User: A phenylalanine on my target, an RNA polymerase sigma-70 factor from Cytophagales, lies against both the first and second helices of my 65-residue minibinder.

Target: MTTHTELHITDLSDERSFERVFKALYQPLIRFAYQYLSDEDLAEEIVQETFTSLWQKAKDIEIKTSIKSYLYGAVRNACLNNLKHQKVVRAHEETVKHQSDAMEEDFLELDELQDKIDRALDQLPEKCREIFEMSRFEEMKYKEIAEQLQISIKTVETQMSRALKVMRTALGQYLVSFLLGLFYWIENNL

Starting binder: MPSKEEEYAFRMLEEAEKEADSPLSREEIVLLGNTIRLAVLIGYPPSEVRELIREFLERRRRRRR

This is the structural model for those sequences.
Amino acid sequence: MTTHTELHITDLSDERSFERVFKALYQPLIRFAYQYLSDEDLAEEIVQETFTSLWQKAKDIEIKTSIKSYLYGAVRNACLNNLKHQKVVRAHEETVKHQSDAMEEDFLELDELQDKIDRALDQLPEKCREIFEMSRFEEMKYKEIAEQLQISIKTVETQMSRALKVMRTALGQYLVSFLLGLFYWIENNL
Amino acid sequence: MPSKEEEYAFRMLEEAEKEADSPLSREEIVLLGNTIRLAVLIGYPPSEVRELIREFLERRRRRRR
């Protein structure tokens, strides 16, 4: 209710507005970064750097999405870049790579996976994507979507069928690869 | 906020960690989390996503024995 409206504040040059965003998102962003990094100090460092960069740029940018989406995107990108850098440094410093070479390929594909997901979603017309996201991630029933958007339930069904066809065509092979990698990882200790 | 599929995967990973007998490794979080994201985007219903997670955790538990 009120949190949705407050999350669309785009004027961050005001110190009070910035501080409110910081207090609201600092800990959740650290938890989010920790899921990628499994390193408490590094996660906090990345989040602190993200807020510092935002403050330095606040007067120059107009954030078109919610500030939450912007900050989570920035933290995610910083985490993925950190993981990529860690792989390069580790490979350079150590000559022994005997037990998890398959995981290196998985990490490399994962660094690009978000781009592939974004590109697939971008293939959907704006209305089609909106309906898809309401159904899949907000778990709205088709009747509720139809009522909220003031369209027929048949239109919702048609747009969902269209969206799922696009997603399966664009991403289906990556799901198969990840399922095989997951089961290989589980089944084989070598 | 994260993208919607990232937010969904994050919630499902939190559920998985509550049921795991030990914290998930970084590799497990990345592999399982992205599998969840792809599954939901392709149309897997929540029950099938949770079944995938449960099977992963069961096999993980057996290997650690």

What surrounds it?

Expert: That is target F137, met by binder K4, E5, V40 and L41. Binder helices 2 and 3 also cover a largely hydrophobic stretch from target L171 to I186. Every structure and binding outcome here is a computed prediction, with nothing measured in an assay.

User: Call the best design so far the incumbent, and make each set of swaps on it. Are P2->L and R26->D likely to make the binder stickier?

Expert: No, binding is likely unchanged. Binder L2 rests on target F32 and Y72, as the proline does. In helix 2, D26 gives up the arginine's packing and its hydrogen bond to target Q86, settling on target Y34 near the like charge of E40. The arginine's contacts seem dispensable.

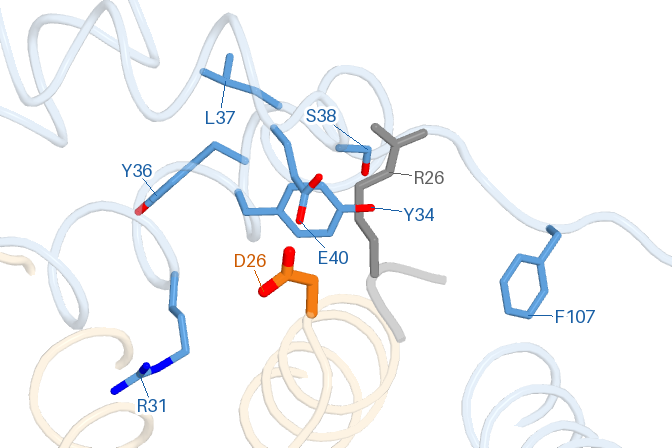
R26->D near target Y34, L37 and E40, with the old side chain gray, the new one orange and target residues blue. Here and below, any dashes link polar atoms that lie close in one sampled model; the text counts only contacts that most of the models share.

User: Can I order P2->W, E6->T, R11->E and R59->H without worrying about losing binding?

Expert: Yes, predicted binding holds steady, though the incumbent stays. Binder W2 leaves target F32 and Y72, while T6 and H59 forfeit salt bridges to target R76 and E187. Position 11 loses only a glancing touch on target F137. Those bridges apparently add little here.

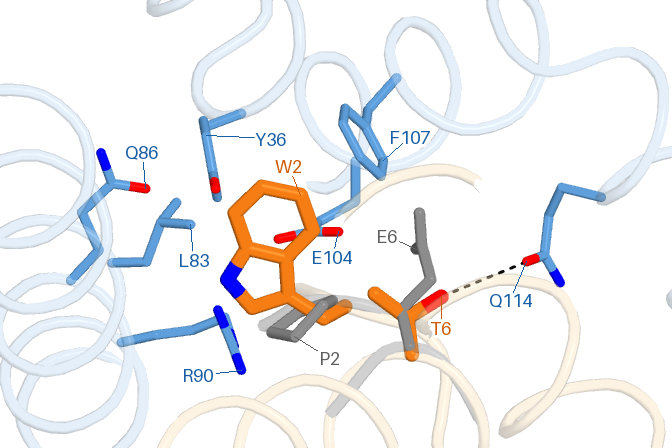
P2->W and E6->T, with the old binder overlaid on the new pose, near target Y36, F107 and Q114.

User: Is the mutant with M1->V, K4->Y, E5->V and L38->Y a stronger binder than the incumbent?

Expert: No, it is predicted to be far weaker. It has no reliable placement, so only the old contacts offer clues. Binder L38, in helix 2, nestles among target L113, L171, Y174, L175 and F178, where a bulkier, more polar tyrosine may not fit. Replacing K4 also removes the charge that pairs with target E138.

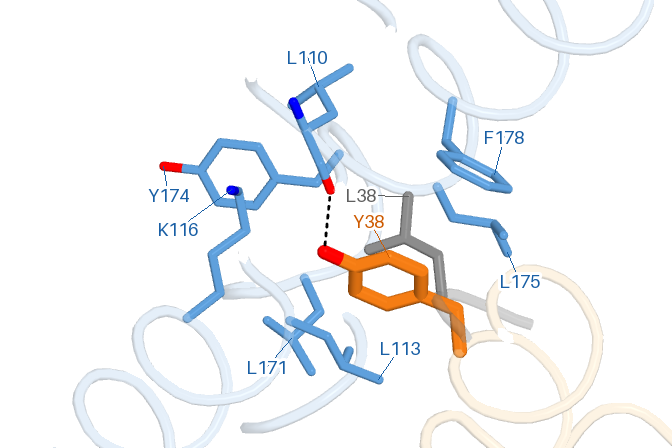
L38->Y among target L113, L171, Y174, L175 and F178.

User: Could E28->Q and G43->R give the binder a tighter hold?

Expert: No, expect a looser hold, with the docking uncertain. In the incumbent, binder E28 leans on target W185, and G43, in the loop after helix 2, skims target R136, L164 and R168. An arginine there could crowd the turn and repel those target arginines, though neither swap is tested alone.

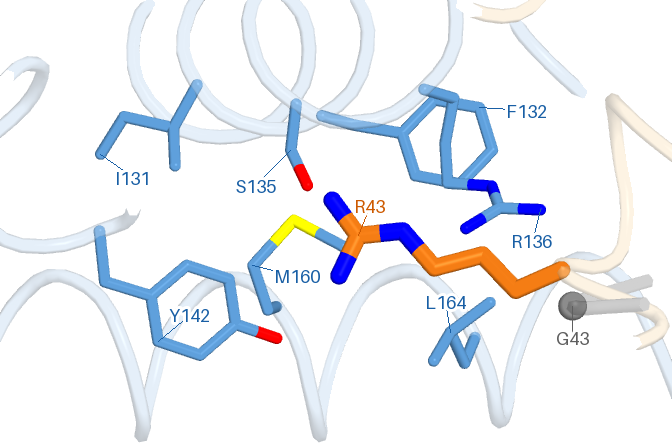
G43->R, overlaid on the earlier pose, near target S135, R136 and L164.

User: Are Y8->R, V40->A, L41->F and R63->M likely to make it stickier?

Expert: No, likely much less sticky, and no dependable complex emerges. Binder L41 normally fits between target I117, F132, F137 and L171, a pocket that a rigid ring may overfill. The other swaps alter side chains beside target F137 and I186, so the blame could be shared.

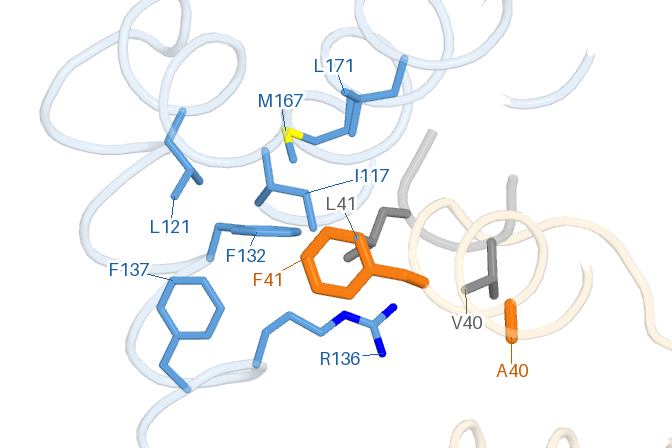
L41->F and V40->A beside target I117, F132, F137 and L171.

User: Can I order F10->L, V30->I, L38->W and R63->K without risking binding?

Expert: No, binding likely drops sharply. This mutant cannot be placed with confidence. The swaps at 10, 30 and 63 broadly preserve their chemistry, whereas tryptophan demands much more room between target L113 and F178. As with tyrosine, crowding at binder position 38 is a plausible cause.

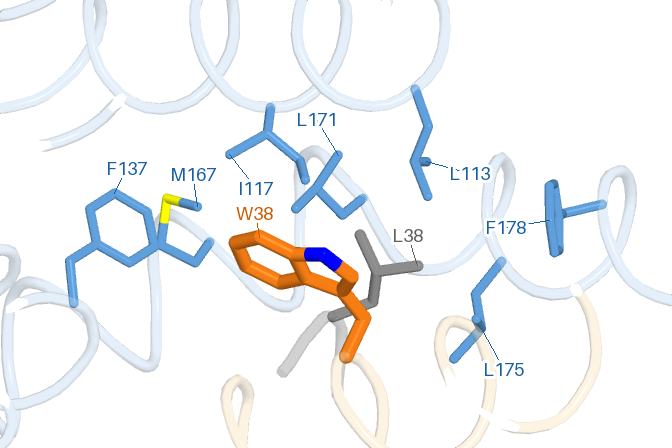
L38->W among target L113, I117, L175 and F178.

User: Does the mutant with M1->P and R37->I bind more strongly than the incumbent?

Expert: Yes, it is predicted to be stronger, and it becomes the incumbent. Binder P1 rests on target S69, without the methionine's backbone hydrogen bonds to target K68 and S69. In helix 2, I37 trades a hydrogen bond to target Q114 for a light touch on target I117. Binder R64 also reaches target L190. These contacts do not readily explain the gain.

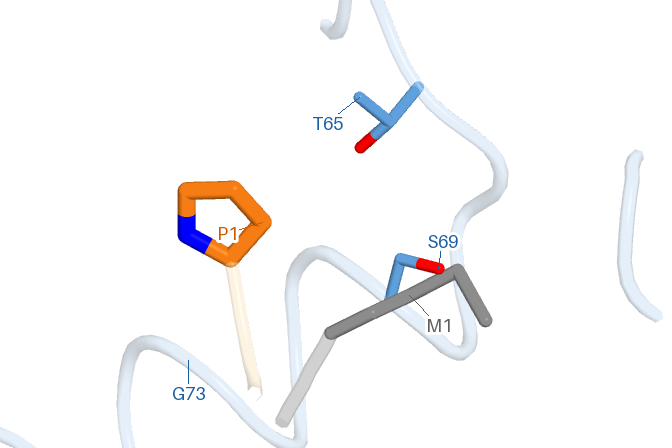
M1->P, with the old binder overlaid on the new pose, near target T65, S69 and G73.

User: Could F10->E and V40->A tighten its hold?

Expert: No, the modelled hold is looser. Binder position 10 now has no lasting target contact with either side chain. At the end of helix 2, A40 keeps target F137 but loses the valine's packing and backbone hydrogen bond with target R136. Binder Y44 and R64 also slip off target L175 and L190, and these small losses may add up.

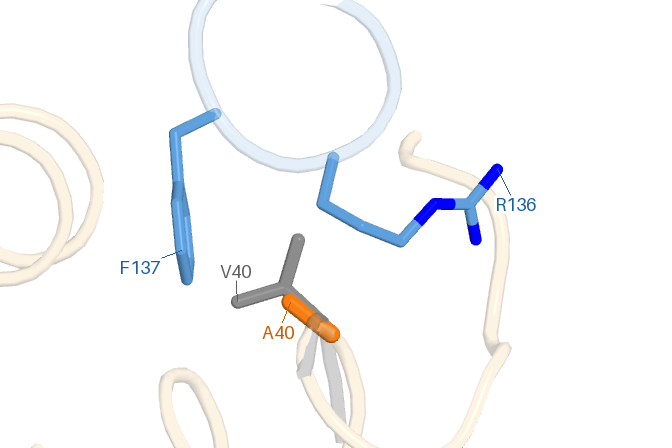
V40->A, with the old binder overlaid on the new pose, beside target R136 and F137.

User: Would Y8->W, E17->K, R26->E and G43->R make the binder stickier?

Expert: No, likely far less sticky, with no trustworthy pose. In the incumbent, E17 and R26 hardly engage the target, while Y8 lies on target F137 and the G43 backbone hydrogen-bonds to target R136. Added bulk at 8 or 43 is therefore the likelier problem.

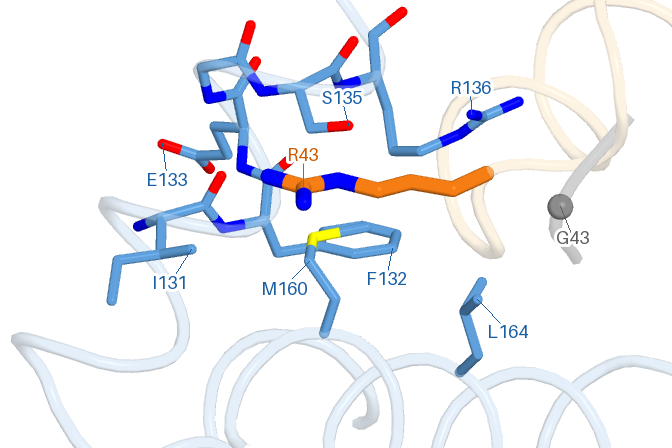
G43->R, overlaid on the earlier pose, near target F132, S135, R136 and L164.

User: Can I order E5->R, Y8->F, F10->E and F56->Y without fear of losing binding?

Expert: Yes, binding is expected to improve greatly, making this the new incumbent. In helix 1, binder E5 sits near the like charge of target D118. R5 turns that repulsion into a salt bridge and lies along target I117 and F137, keeping a hydrogen bond to target Q114. The pose shifts, with binder F8 touching target E139 as well as F137. Binder E10 makes no steady contact, and Y56 keeps target L182 and I186. The charge reversal is the most persuasive explanation, though it is not isolated.

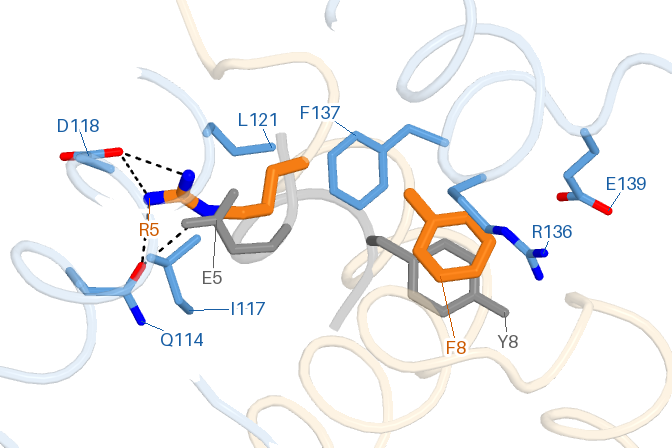
E5->R and Y8->F near target Q114, I117, D118, F137 and E139.

User: Is the mutant with K4->M and V40->Y stronger than this incumbent?

Expert: No, it is computed to be weaker. Binder M4 still touches target F137 and E138 but cannot form the lysine's salt bridge. Y40 gains hydrogen bonds with target R136, yet the pose moves, and binder positions 8, 11 and 40 all lose contacts with target F137. The new bonds seem a poor trade.

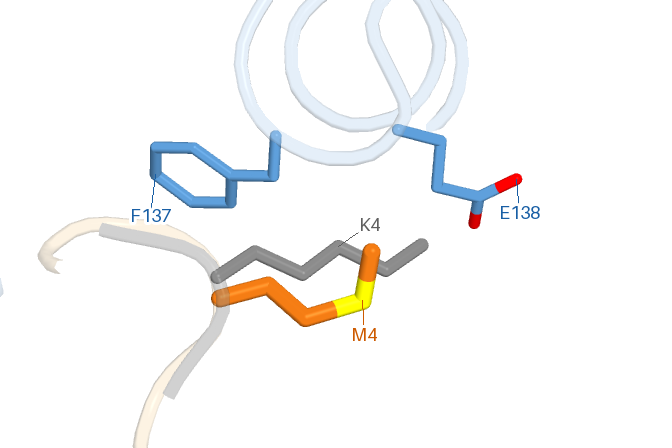
K4->M, with the old binder overlaid on the new pose, beside target F137 and E138.

User: Could R26->W, I37->K, G43->W and R60->M give a tighter grip?

Expert: No, the predicted grip is far looser, and the binding geometry is unresolved. Binder R26 has no steady partner to lose, while R60 rests on target L190. K37 would bring charge near hydrophobic target I117, and W43 would put a large ring in the closely approaching loop. Either could disrupt the fit.

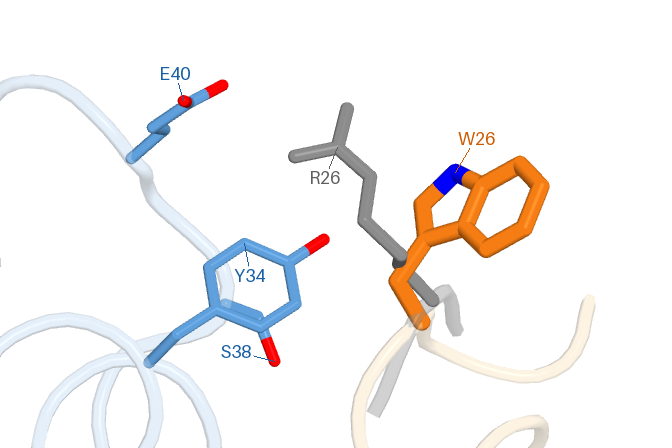
R26->W, overlaid on the earlier pose, near target Y34, S38 and E40.

User: Are Y44->M and P45->T likely to add stickiness?

Expert: No, it is likely unchanged, so the incumbent stays. Binder M44 loses the tyrosine's contact with target L175 but keeps the backbone hydrogen bond to target R136, which position 45 only grazes before and after. The backbone at this part of the loop may matter more than the side chains.

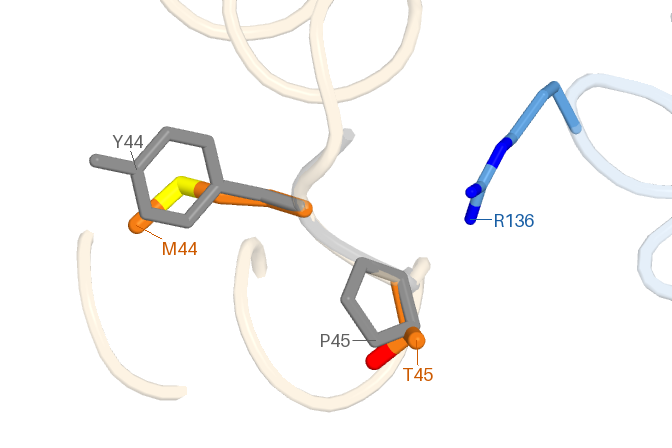
Y44->M and P45->T, with the old binder overlaid on the new pose, beside target R136.

User: Can I order V40->A and R63->A and expect to keep binding?

Expert: Yes, predicted binding stays level, without displacing the incumbent. Binder A40 again keeps target F137 and lets go of target R136, while A63 merely brushes target I186, where the arginine packs. Alanine is thus tolerated at 40 here, so its earlier setback may depend on the surrounding sequence.

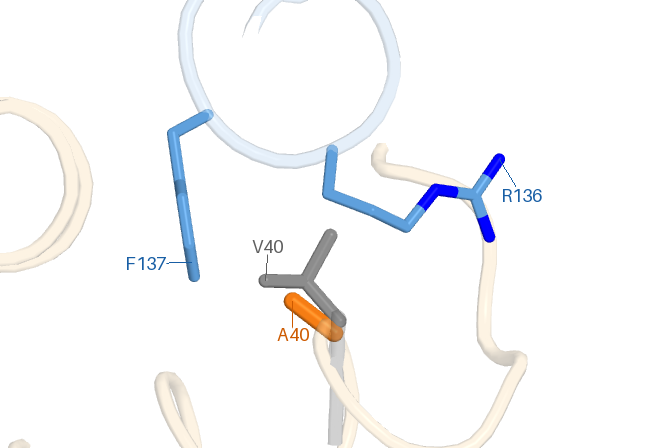
V40->A beside target R136 and F137.

User: Is the mutant with R5->N and L32->I a stronger binder than the incumbent?

Expert: No, it is predicted to be much weaker. Short, neutral N5 retains target F137 but loses the salt bridge, hydrogen bond and packing with target D118, Q114 and I117, respectively. Binder I32 still meets target L182, although binder T35 no longer does. This points mainly to the arginine, without clearing the other swap.

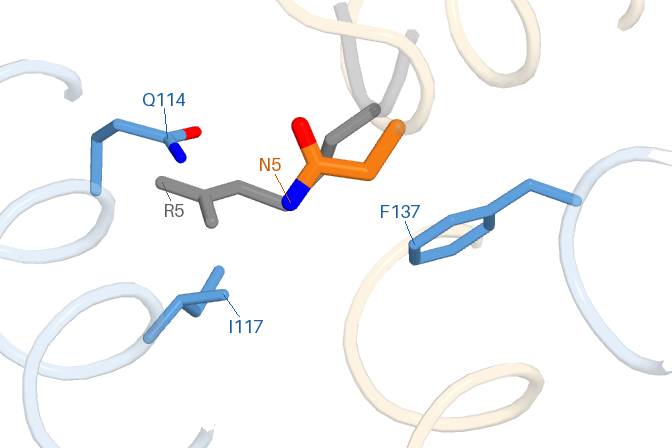
R5->N, with the old binder overlaid on the new pose, near target Q114, I117 and F137.

User: Could S25->N, E28->Q, L41->V and Y44->H tighten the hold?

Expert: No, expect a much looser hold. Binder V41 touches target M167 but no longer reaches target I117 or L171, suggesting an underfilled pocket. N25 loses the serine's hydrogen bond to target W185, though Q28 stays against that ring. H44 leaves target L175, a loss tolerated with methionine. Binder R5 also loses target Q114 and I117, so several effects may combine.

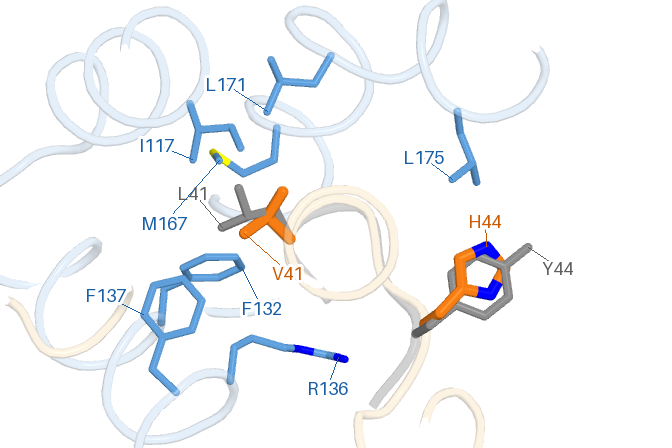
L41->V and Y44->H among target I117, F132, R136, M167 and L171.

User: Are F8->Y, N34->V, T35->A and I42->M likely to make it stickier?

Expert: No, likely less sticky. Binder Y8 and M42 keep their predecessors' partners. In mid-helix 2, V34 exchanges target L113 for L110, and the smaller A35 exchanges target L179 and L182 for F178. As the pose shifts, binder R5 loses its bond to target Q114 and nears the like charge of target R129. Altered packing along helix 2 may be unsettling helix 1.

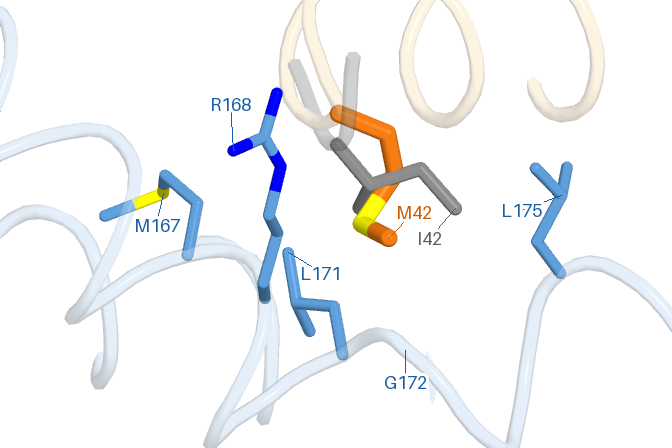
I42->M, with the old binder overlaid on the new pose, near target R168, L171, G172 and L175.

User: Which design comes out best overall?

Expert: The incumbent carrying M1->P, E5->R, Y8->F, F10->E, R37->I and F56->Y. It is predicted to bind far better than the start, with a confidently modelled interface.

Final binder: PPSKREEFAERMLEEAEKEADSPLSREEIVLLGNTIILAVLIGYPPSEVRELIREYLERRRRRRR

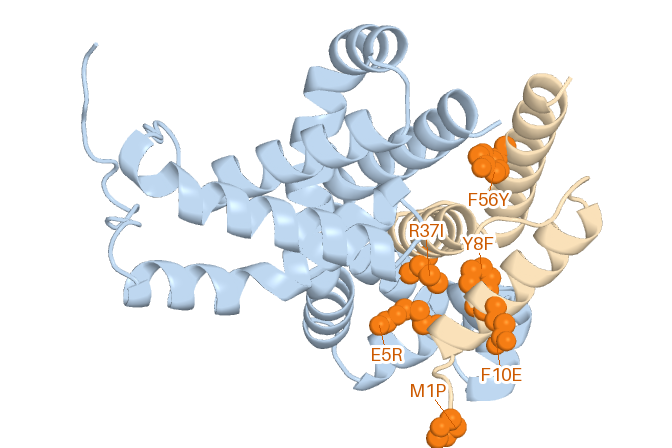
The whole final complex, with the target pale blue, the binder pale orange and side chains that differ from the start as orange spheres.

User: What does this target want from a binder?

Expert: The predictions favor a closely fitted hydrophobic helix flanked by positive charge, though grouped swaps make each position's role an inference. On helix 1, they favor long, basic side chains: binder R5 against target D118 above all, with K4 and R11 pairing with target E138 and E139. An aromatic ring at binder position 8 covers target F137.

On helix 2, leucine suits position 38, between target L113 and F178, and position 41, between target I117, F132, F137 and L171. Binder L31, L32, T35, I42 and Y56 extend the packing along the target's hydrophobic stretch, while S25 hydrogen-bonds to target W185. Glycine is favored at binder position 43, whereas 2, 26, 44, 45 and 63 each accept some change.

The predictions argue against large rings at 38 or 41, a shorter side chain at 41, bulk at 43, and an acidic or short neutral residue at 5, facing target D118.